Client: The target is an ETS domain-containing protein from Euteleostomi.

Target sequence: MMGGRALAGGVYGDPKFEDLQELPSSTAQCPLAAPRGTHLWEFIRDILIHPELNEGLMKWEDRREGVFKFLRSEAVAQLWGQKKKNSSMTYEKLSRAMRYYYKREILERVDGRRLVYKFGKNSSGWKEEEVLNRNKEL

Starting minibinder: PPSRRQMDPQHEIIMLLVGVADMKEKRGESMAVLRAAEREFDEVASSPEAMERLIARIRRILQ

Computed backbone of the complex, before any changes:
């Protein structure tokens, strides 16, 4: 039972968050400051589509197919952990979450290449046209 | 409330499963409980009520 809302563990009985900023595109926030309701795959995506704020964390291996590679994998895990208030986050734990994404088709497996992942059909917002269209709507 | 008001249960389950795996590995315990939870997750992915019940069960495992 976590208090707090009590419970930590990421349990929120209260809808605090998430909407808040129903203008996520307009939030102008860098990926590192994304709202607490952001999913891990969205956090990763946002780093990749804002390369000027990436600080060498990740890079595209095939931008058109959505293939990317972690360059500073533990740093990415630490940033994610800071955002979720979990200082024990490691790349090993993050990579397990990535593997659960395969079953949900948010990511696709890239065999034989360490630290390399591919966005799957149930992800969005990473394709160049999607990023450009969002900018045109502004 | 916003469309994201209620945390996506699918994402919450994924992060909780990561926590169970970490706990069981650190304690040197069987992964049978983790594998059972993973199968249940595959079976209930489209049912919000079933996902919430799975969340509650996994949280009890982590206590």
């Amino acid at each position: 039972m976590m208090g707090g809302r009590a419970l930590a563990g990421g349990v929120y009985g209260d809808p605090k968050f998430e909407d808040l900023q129903e203008l996520p595109s307009s939030t102008a926030q860098c990926p590192l400051a994304a709202p607490r309701g952001t999913h891990l795959w969205e956090f990763i995506r946002d780093i990749l589509i804002h390369p000027e704020l990436n600080e060498g964390l990740m890079k595209w291996e095939d931008r058109r197919e959505g293939v990317f590679k972690f360059l500073r994998s533990e740093a990415v895990a630490q940033l994610w952990g800071q955002k979720k208030k979990n200082s024990s986050m490691t790349y090993e734990k993050l990579s397990r979450a990535m593997r659960y994404y395969y079953k949900r088709e948010i990511l696709e497996r890239v065999d034989g290449r360490r630290l390399v992942y591919k966005f799957g059909k149930n992800s969005s917002g990473w394709k160049e046209e999607e990023v450009l269209n969002r900018n045109k709507e502004l | 409330p916003p469309s994201r008001r209620q945390m996506d249960p699918q994402h919450e389950i994924i992060m909780l499963l990561v926590g169970v795996a970490d706990m069981k590995e650190k304690r040197g315990e069987s992964m049978a409980v983790l594998r059972a939870a993973e199968r249940e997750f595959d079976e209930v992915a489209s049912s919000p009520e079933a996902m919430e019940r799975l969340i509650a069960r996994i949280r009890r495992i982590l206590q």

Consultant: Every structure and binding effect discussed here is predicted, not measured.

Client: The first round changes binder arginine 5 to phenylalanine, valine 18 to glutamate and aspartate 22 to lysine. What happens?

Consultant: All three sit in helix 1. Arg5 has no steady partner, Val18 rests against target Lys93, Arg96, Ala97 and Tyr100, and Asp22 forms a salt bridge with that same lysine. Predicted binding is sharply reduced, with no reliable pose. Burying a charge at 18 and reversing one at 22 are both plausible causes. The starting design remains the parent.

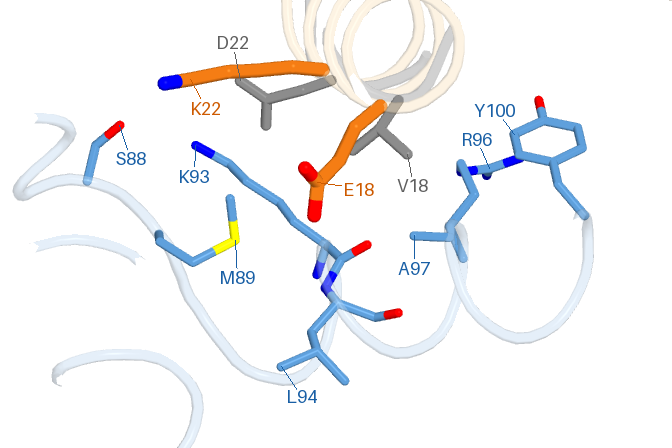
Valine 18 to glutamate and aspartate 22 to lysine on the parent's pose, with old side chains gray, new ones orange and target residues, including Lys93 and Ala97, blue. The close-ups each come from a single predicted structure, whose polar contacts are dashed; the text goes by what most predictions agree on, which may be fewer bonds.

Client: What about histidine 11 to glutamate, lysine 24 to leucine, alanine 32 to lysine and phenylalanine 41 to tyrosine?

Consultant: Binder His11 touches target His39 and Leu40 and hydrogen-bonds to Tyr101. Binder Phe41, in helix 2, meets target Arg104 through packing and a backbone hydrogen bond; the others lack steady contacts. The variant comes out ahead in the prediction and becomes the parent. In a shifted pose, Glu11 keeps the Tyr101 bond and adds one to the target's Leu40 backbone, while Tyr41 only grazes Arg104. A carboxylate suits a backbone NH, which may explain the gain, though no substitution is isolated.

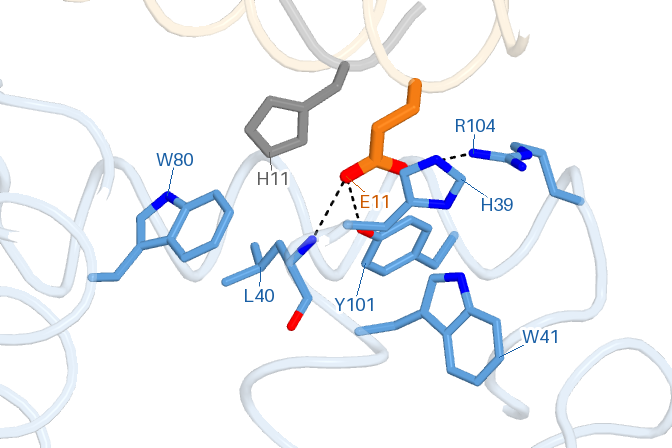
Histidine 11 to glutamate, beside target His39, Leu40 and Tyr101.

Client: And arginine 5 to proline, glutamate 11 to methionine and tyrosine 41 to glutamine?

Consultant: Arg5 and Tyr41 brush target Arg36 and Arg104 respectively, while Glu11 makes those hydrogen bonds. This design underperforms badly in silico and cannot be placed with confidence. Methionine cannot replace the carboxylate's bonds, and proline may disturb helix 1.

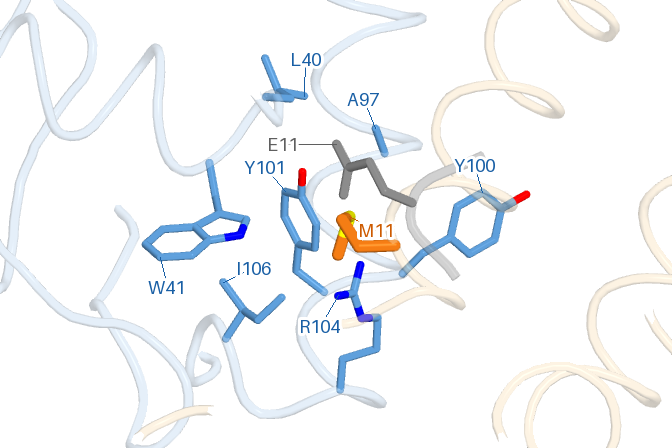
Glutamate 11 to methionine on the parent's pose, near target Leu40 and Tyr101.

Client: How do aspartate 8 to serine, glutamate 25 to tyrosine and leucine 34 to methionine fare?

Consultant: Asp8 lies against target His39, Glu25 sits near the like-charged target Glu92, and Leu34 skims target Arg96 and Tyr100. The set is predicted to destabilize the complex greatly, leaving the pose uncertain. Weaker contact with His39 may outweigh any relief of repulsion.

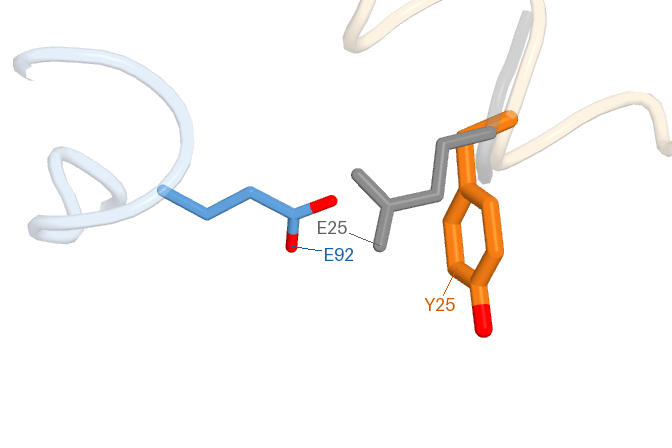
Glutamate 25 to tyrosine on the parent's pose, with target Glu92.

Client: Next come aspartate 22 to leucine, glutamate 25 to aspartate and valine 33 to leucine.

Consultant: Asp22 pairs with target Lys93, Glu25 neighbors target Glu92, and Val33 in helix 2 has no steady partner. The variant comes out far behind in the prediction, without a dependable pose. Losing the salt bridge is the likeliest cause.

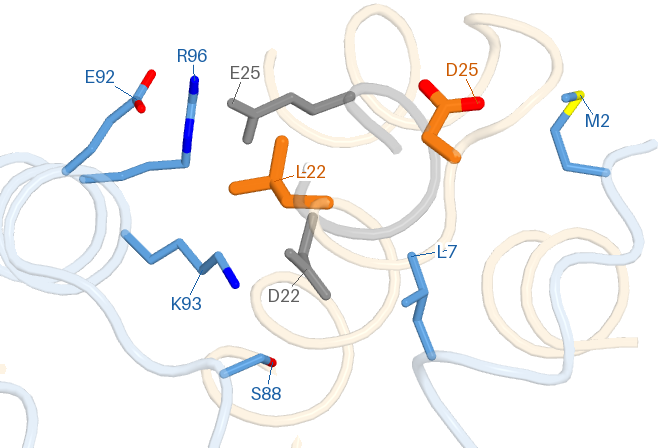
Aspartate 22 to leucine and glutamate 25 to aspartate on the parent's pose, near target Glu92 and Lys93.

Client: What of isoleucine 14 to valine, leucine 16 to phenylalanine, isoleucine 61 to histidine and leucine 62 to methionine?

Consultant: Ile14 nestles among target Ala97, Tyr100 and Tyr101, and Leu62 in helix 3 touches target Ala8. The other two make no lasting contact. Predicted binding is greatly reduced, and no clear pose emerges. Valine may underfill the aromatic patch, while the other substitutions could upset the binder's own packing.

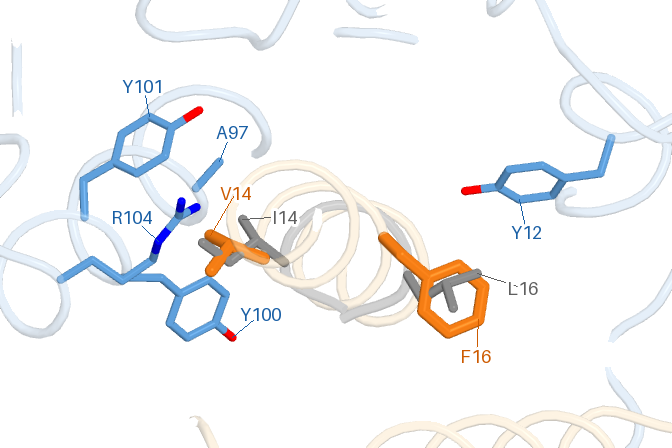
Isoleucine 14 to valine and leucine 16 to phenylalanine on the parent's pose, with target Tyr12, Tyr100 and Tyr101.

Client: And proline 1 to alanine, aspartate 8 to threonine, arginine 27 to tyrosine and tyrosine 41 to phenylalanine?

Consultant: Only Asp8, against target His39, and Tyr41, just reaching target Arg104, have partners. The design underperforms by a wide margin in silico, its placement unresolved. Both replacements of Asp8 so far accompany large losses, suggesting that His39 favors a carboxylate there.

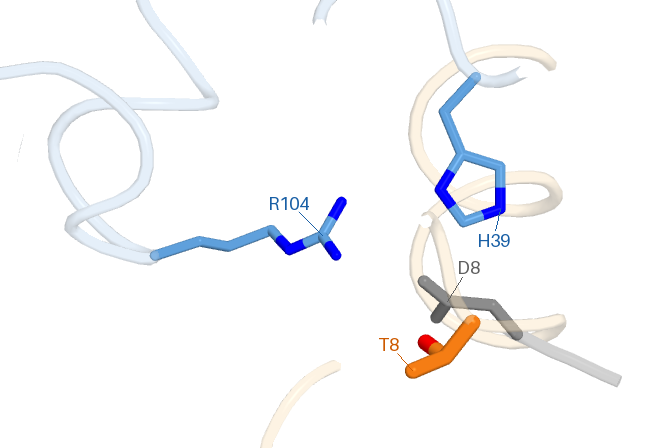
Aspartate 8 to threonine on the parent's pose, with target His39 and Arg104.

Client: What follows from glutamine 10 to glutamate, leucine 16 to isoleucine and arginine 27 to tyrosine?

Consultant: Gln10 leans on target Arg104; the others have no steady contact. The combination is predicted to destabilize the complex severely, with no trustworthy pose. Glutamate beside arginine looks attractive, so the contacts do not explain this.

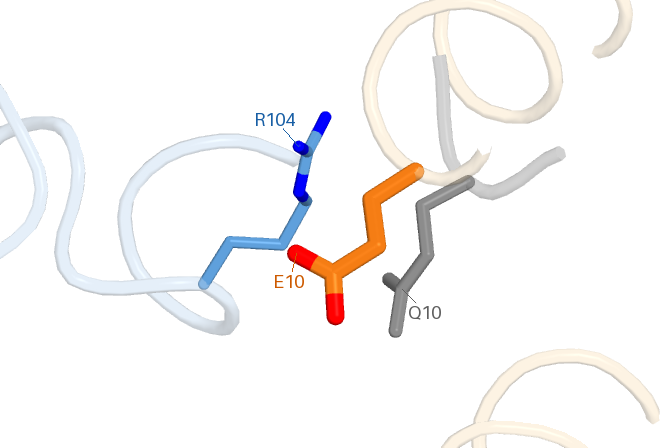
Glutamine 10 to glutamate on the parent's pose, beside target Arg104.

Client: This round changes leucine 17 to tyrosine, aspartate 22 to valine, arginine 27 to serine and glutamate 29 to arginine.

Consultant: Leu17 covers target Tyr100 and Asp22 pairs with target Lys93, while Arg27 and the loop residue Glu29 lack partners. It comes out far behind in the prediction, with no settled pose. Removing the acid again may be responsible, and tyrosine could crowd Tyr100.

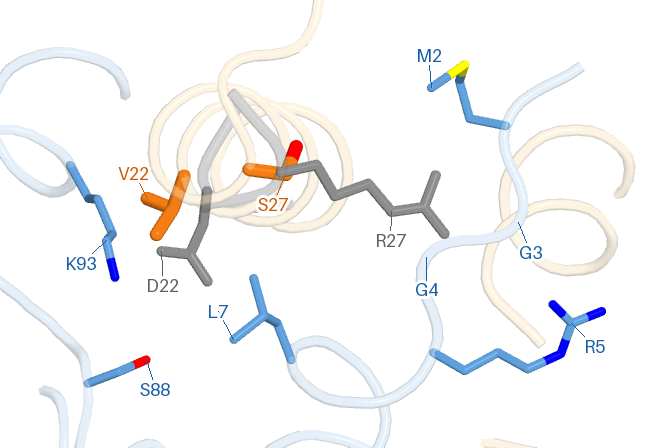
Aspartate 22 to valine and arginine 27 to serine on the parent's pose, near target Met2, Ser88 and Lys93.

Client: How about isoleucine 14 to valine, glutamate 29 to lysine and leucine 62 to tyrosine?

Consultant: Ile14 fills the target's Ala97, Tyr100 and Tyr101 patch, Leu62 meets target Ala8, and Glu29 is unengaged. Predicted binding is steeply reduced and the pose is doubtful. A second loss involving Val14 hints that one methyl group matters, although neither round tests it alone.

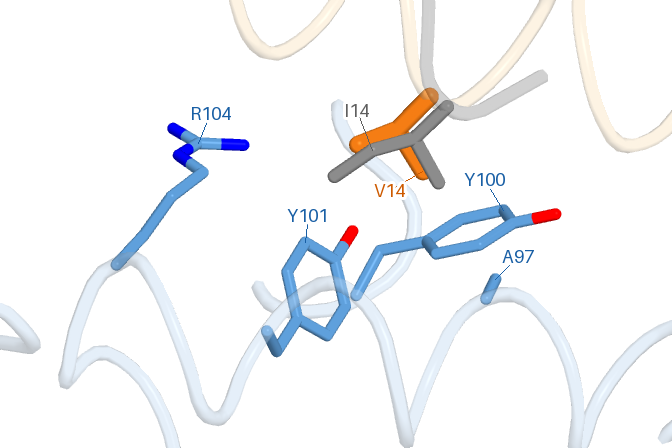
Isoleucine 14 to valine, among target Ala97, Tyr100 and Tyr101.

Client: And methionine 15 to leucine, leucine 17 to tryptophan and valine 18 to alanine?

Consultant: Met15 contacts target Leu40, Leu17 target Tyr100, and Val18 target Lys93 and Ala97. The variant underperforms heavily in silico and finds no convincing pose. Hydrophobic character alone seems insufficient: alanine may leave a gap, and tryptophan may be too bulky.

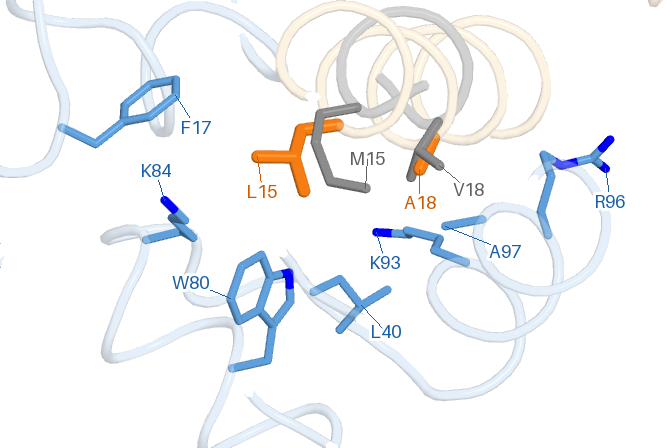
Valine 18 to alanine and methionine 15 to leucine on the parent's pose, near target Leu40, Lys93 and Ala97.

Client: What about valine 18 to leucine, glutamate 25 to lysine and glutamate 29 to aspartate?

Consultant: Val18 sits against target Lys93 and Ala97, Glu25 is near target Glu92, and Glu29 has no partner. These are predicted to destabilize the complex strongly, and the pose is unreliable. Lysine should suit Glu92, so suspicion falls on position 18, where larger, smaller and charged replacements all accompany losses.

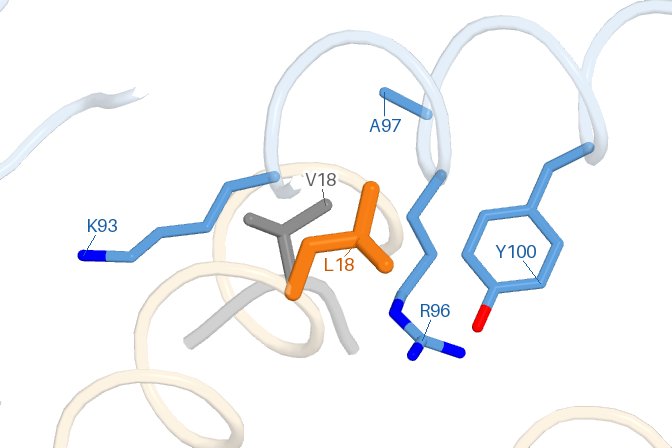
Valine 18 to leucine on the parent's pose, with target Lys93, Arg96, Ala97 and Tyr100.

Client: Next are arginine 5 to tyrosine, alanine 21 to aspartate, methionine 23 to lysine and lysine 26 to threonine.

Consultant: Arg5 grazes target Arg36, Ala21 abuts target Arg96, and Met23 has no steady contact. Lys26 hydrogen-bonds to target Ser88, close to the target's like-charged Lys93. The design comes out far behind in the prediction, lacking a credible pose. Position 21 may have no room for aspartate despite the favorable charge, and losing the Ser88 bond could contribute.

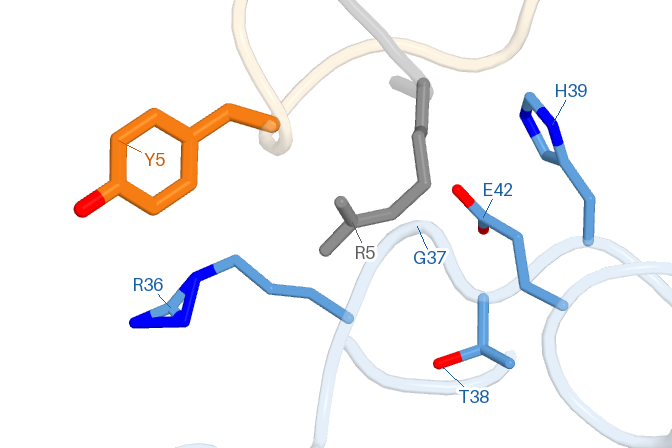
Arginine 5 to tyrosine on the parent's pose, near target Arg36, His39 and Glu42.

Client: And glutamine 6 to glutamate, tyrosine 41 to phenylalanine and alanine 50 to lysine?

Consultant: Gln6 and Tyr41 lightly touch target Arg36 and Arg104 respectively; Ala50 in helix 3 has no partner. Predicted binding is improved, and this becomes the parent. The pose shifts, and Phe41 regains its packing and backbone hydrogen bond with Arg104 as binder Gln10 loosens there. Glu6 only brushes target Arg36 and Gly37, but may add charge attraction. Phe41 also appeared in a losing variant, so it cannot simply take the credit.

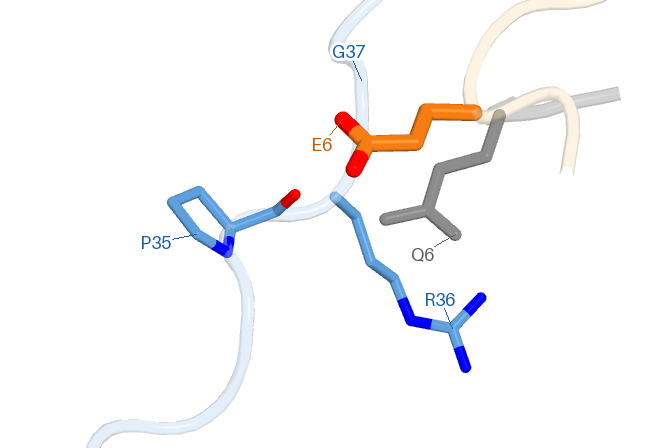
Glutamine 6 to glutamate near target Pro35, Arg36 and Gly37, with the old binder laid onto the new pose.

Client: How do methionine 15 to glutamine, alanine 37 to leucine and serine 47 to asparagine fare?

Consultant: Only Met15 has a steady contact, with target Leu40. The variant underperforms in silico. Gln15 rests on target Trp80 and hydrogen-bonds to the target's Lys84 and Thr38 backbone. As the pose shifts, binder Met7 gains target His39 and binder Gln10 regains target Arg104, but Phe41 loses its backbone bond. The added contacts bring no net benefit, and the cause is unclear.

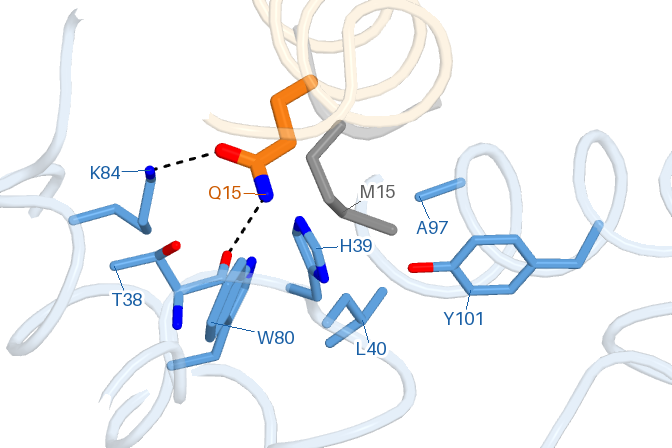
Methionine 15 to glutamine, among target Thr38, Leu40, Trp80 and Lys84.

Client: What of proline 1 to serine, lysine 32 to alanine, valine 33 to leucine and serine 46 to lysine?

Consultant: None of these loop and helix 2 residues steadily touches the target. Predicted binding is reduced. Their replacements find no partners either, but the pose moves, restoring Gln10's packing against target Arg104 and breaking Phe41's backbone bond. The effect is presumably indirect.

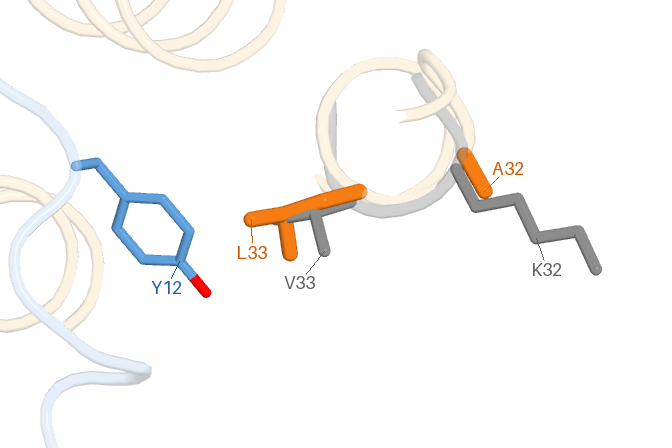
Valine 33 to leucine and lysine 32 to alanine with target Tyr12, the old binder laid onto the new pose.

Client: And glutamate 6 to tyrosine, glutamine 10 to methionine and glutamate 11 to arginine?

Consultant: Glu6 skims target Arg36 and Gly37, and Gln10 skims target Arg104. Glu11 lies against target His39 and bonds to the target's Tyr101 and Leu40 backbone. The set is predicted to destabilize the complex greatly, with no definite pose. Arginine cannot accept hydrogen bonds as glutamate does, which probably matters most.

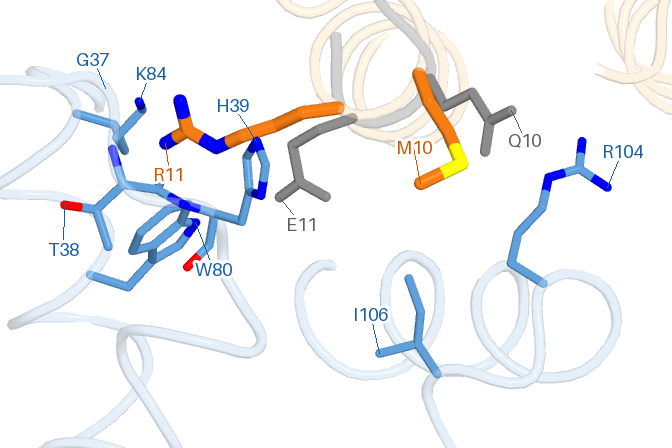
Glutamate 11 to arginine and glutamine 10 to methionine on the parent's pose, near target His39, Lys84 and Arg104.

Client: What about methionine 7 to glutamate, methionine 23 to glutamate, leucine 34 to isoleucine and lysine 50 to glutamate?

Consultant: Met7 lightly contacts target Thr38, His39 and Lys84, and Leu34 grazes target Arg96 and Tyr100; the others are unengaged. The design comes out far behind in the prediction. Yet Glu7 forms a salt bridge with Lys84, and binder Gln10 and Ala45 gain hydrogen bonds to target Arg104, while Ile34 loses touch. These contacts do not explain the loss; the added acids might strain the binder's own fold.

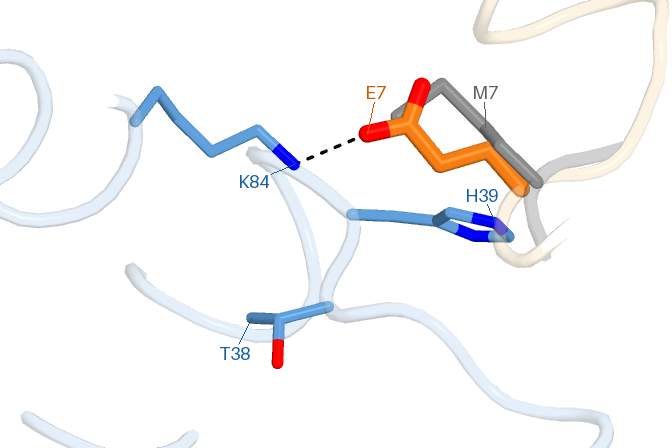
Methionine 7 to glutamate, beside target Thr38, His39 and Lys84.

Client: And proline 9 to leucine, methionine 15 to glutamine and valine 33 to leucine?

Consultant: Met15 touches target Leu40, while Pro9 and Val33 have no steady partners. This variant far outperforms the parent in silico and replaces it. In a shifted pose, Leu33 meets target Phe17, Gln15 only brushes target Thr38, Trp80 and Lys84, and Leu9 has no partner. Binder Arg4 gains a hydrogen bond to target His39 and a salt bridge to target Glu42, and binder Pro2 reaches target Asn122. Phe41's backbone bond goes, so it appears dispensable. Gln15 and Leu33 each featured in losing rounds, which suggests that removing proline steadies the start of helix 1, though the combination may be what counts.

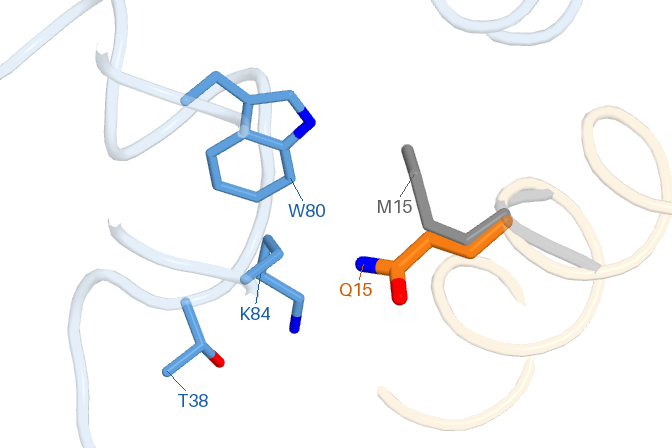
Methionine 15 to glutamine near target Thr38, Trp80 and Lys84, with the old binder laid onto the new pose.

Client: Which design is best overall?

Consultant: That one, with a confidently modelled interface and predicted binding far improved over the start. It carries Glu6, Leu9, Glu11, Gln15, Leu24, Lys32, Leu33 and Lys50, with position 41 back to phenylalanine.

Final sequence: PPSRREMDLQEEIIQLLVGVADMLEKRGESMKLLRAAEREFDEVASSPEKMERLIARIRRILQ

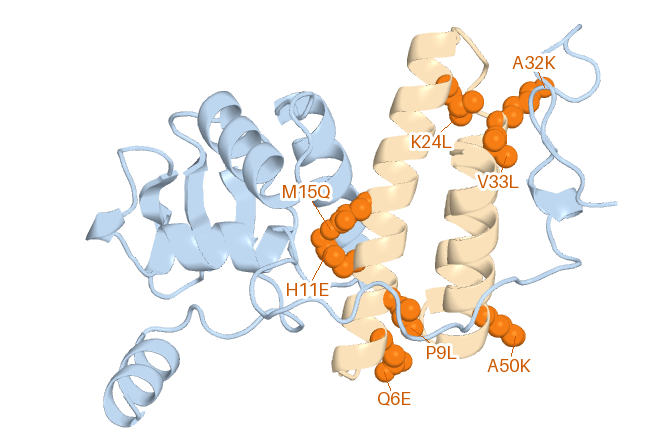
The final complex, with the target pale blue, the binder pale orange and side chains that differ from the start as orange spheres.

Client: So what does this target want from a binder?

Consultant: The predictions favor a closely fitted hydrophobic stripe on helix 1: Ile14, Leu17, Val18 and a small Ala21, set against the target helix bearing Lys93, Arg96, Ala97, Tyr100 and Tyr101.

Around it they favor well-placed charges. Binder Glu11 accepts hydrogen bonds from the target's Tyr101 and Leu40 backbone, Asp8 engages target His39, Asp22 pairs with target Lys93, and Arg4 reaches target Glu42. On helix 2, Glu38 meets target Arg96 and Tyr100, Asp42 pairs with target Lys103 and Arg104, and the ring of Phe41 lies against that arginine.

The final model adds a second hydrophobic patch, where binder Leu33, Leu54, Ile58 and Ile61 gather around target Phe17, and it has a helix-friendly residue in place of proline at 9.

The predictions disfavor resizing the stripe, putting charge into it, or removing the acids at binder positions 8, 11 and 22. Because every round combines substitutions, these preferences are inferences, firmest where different rounds agree.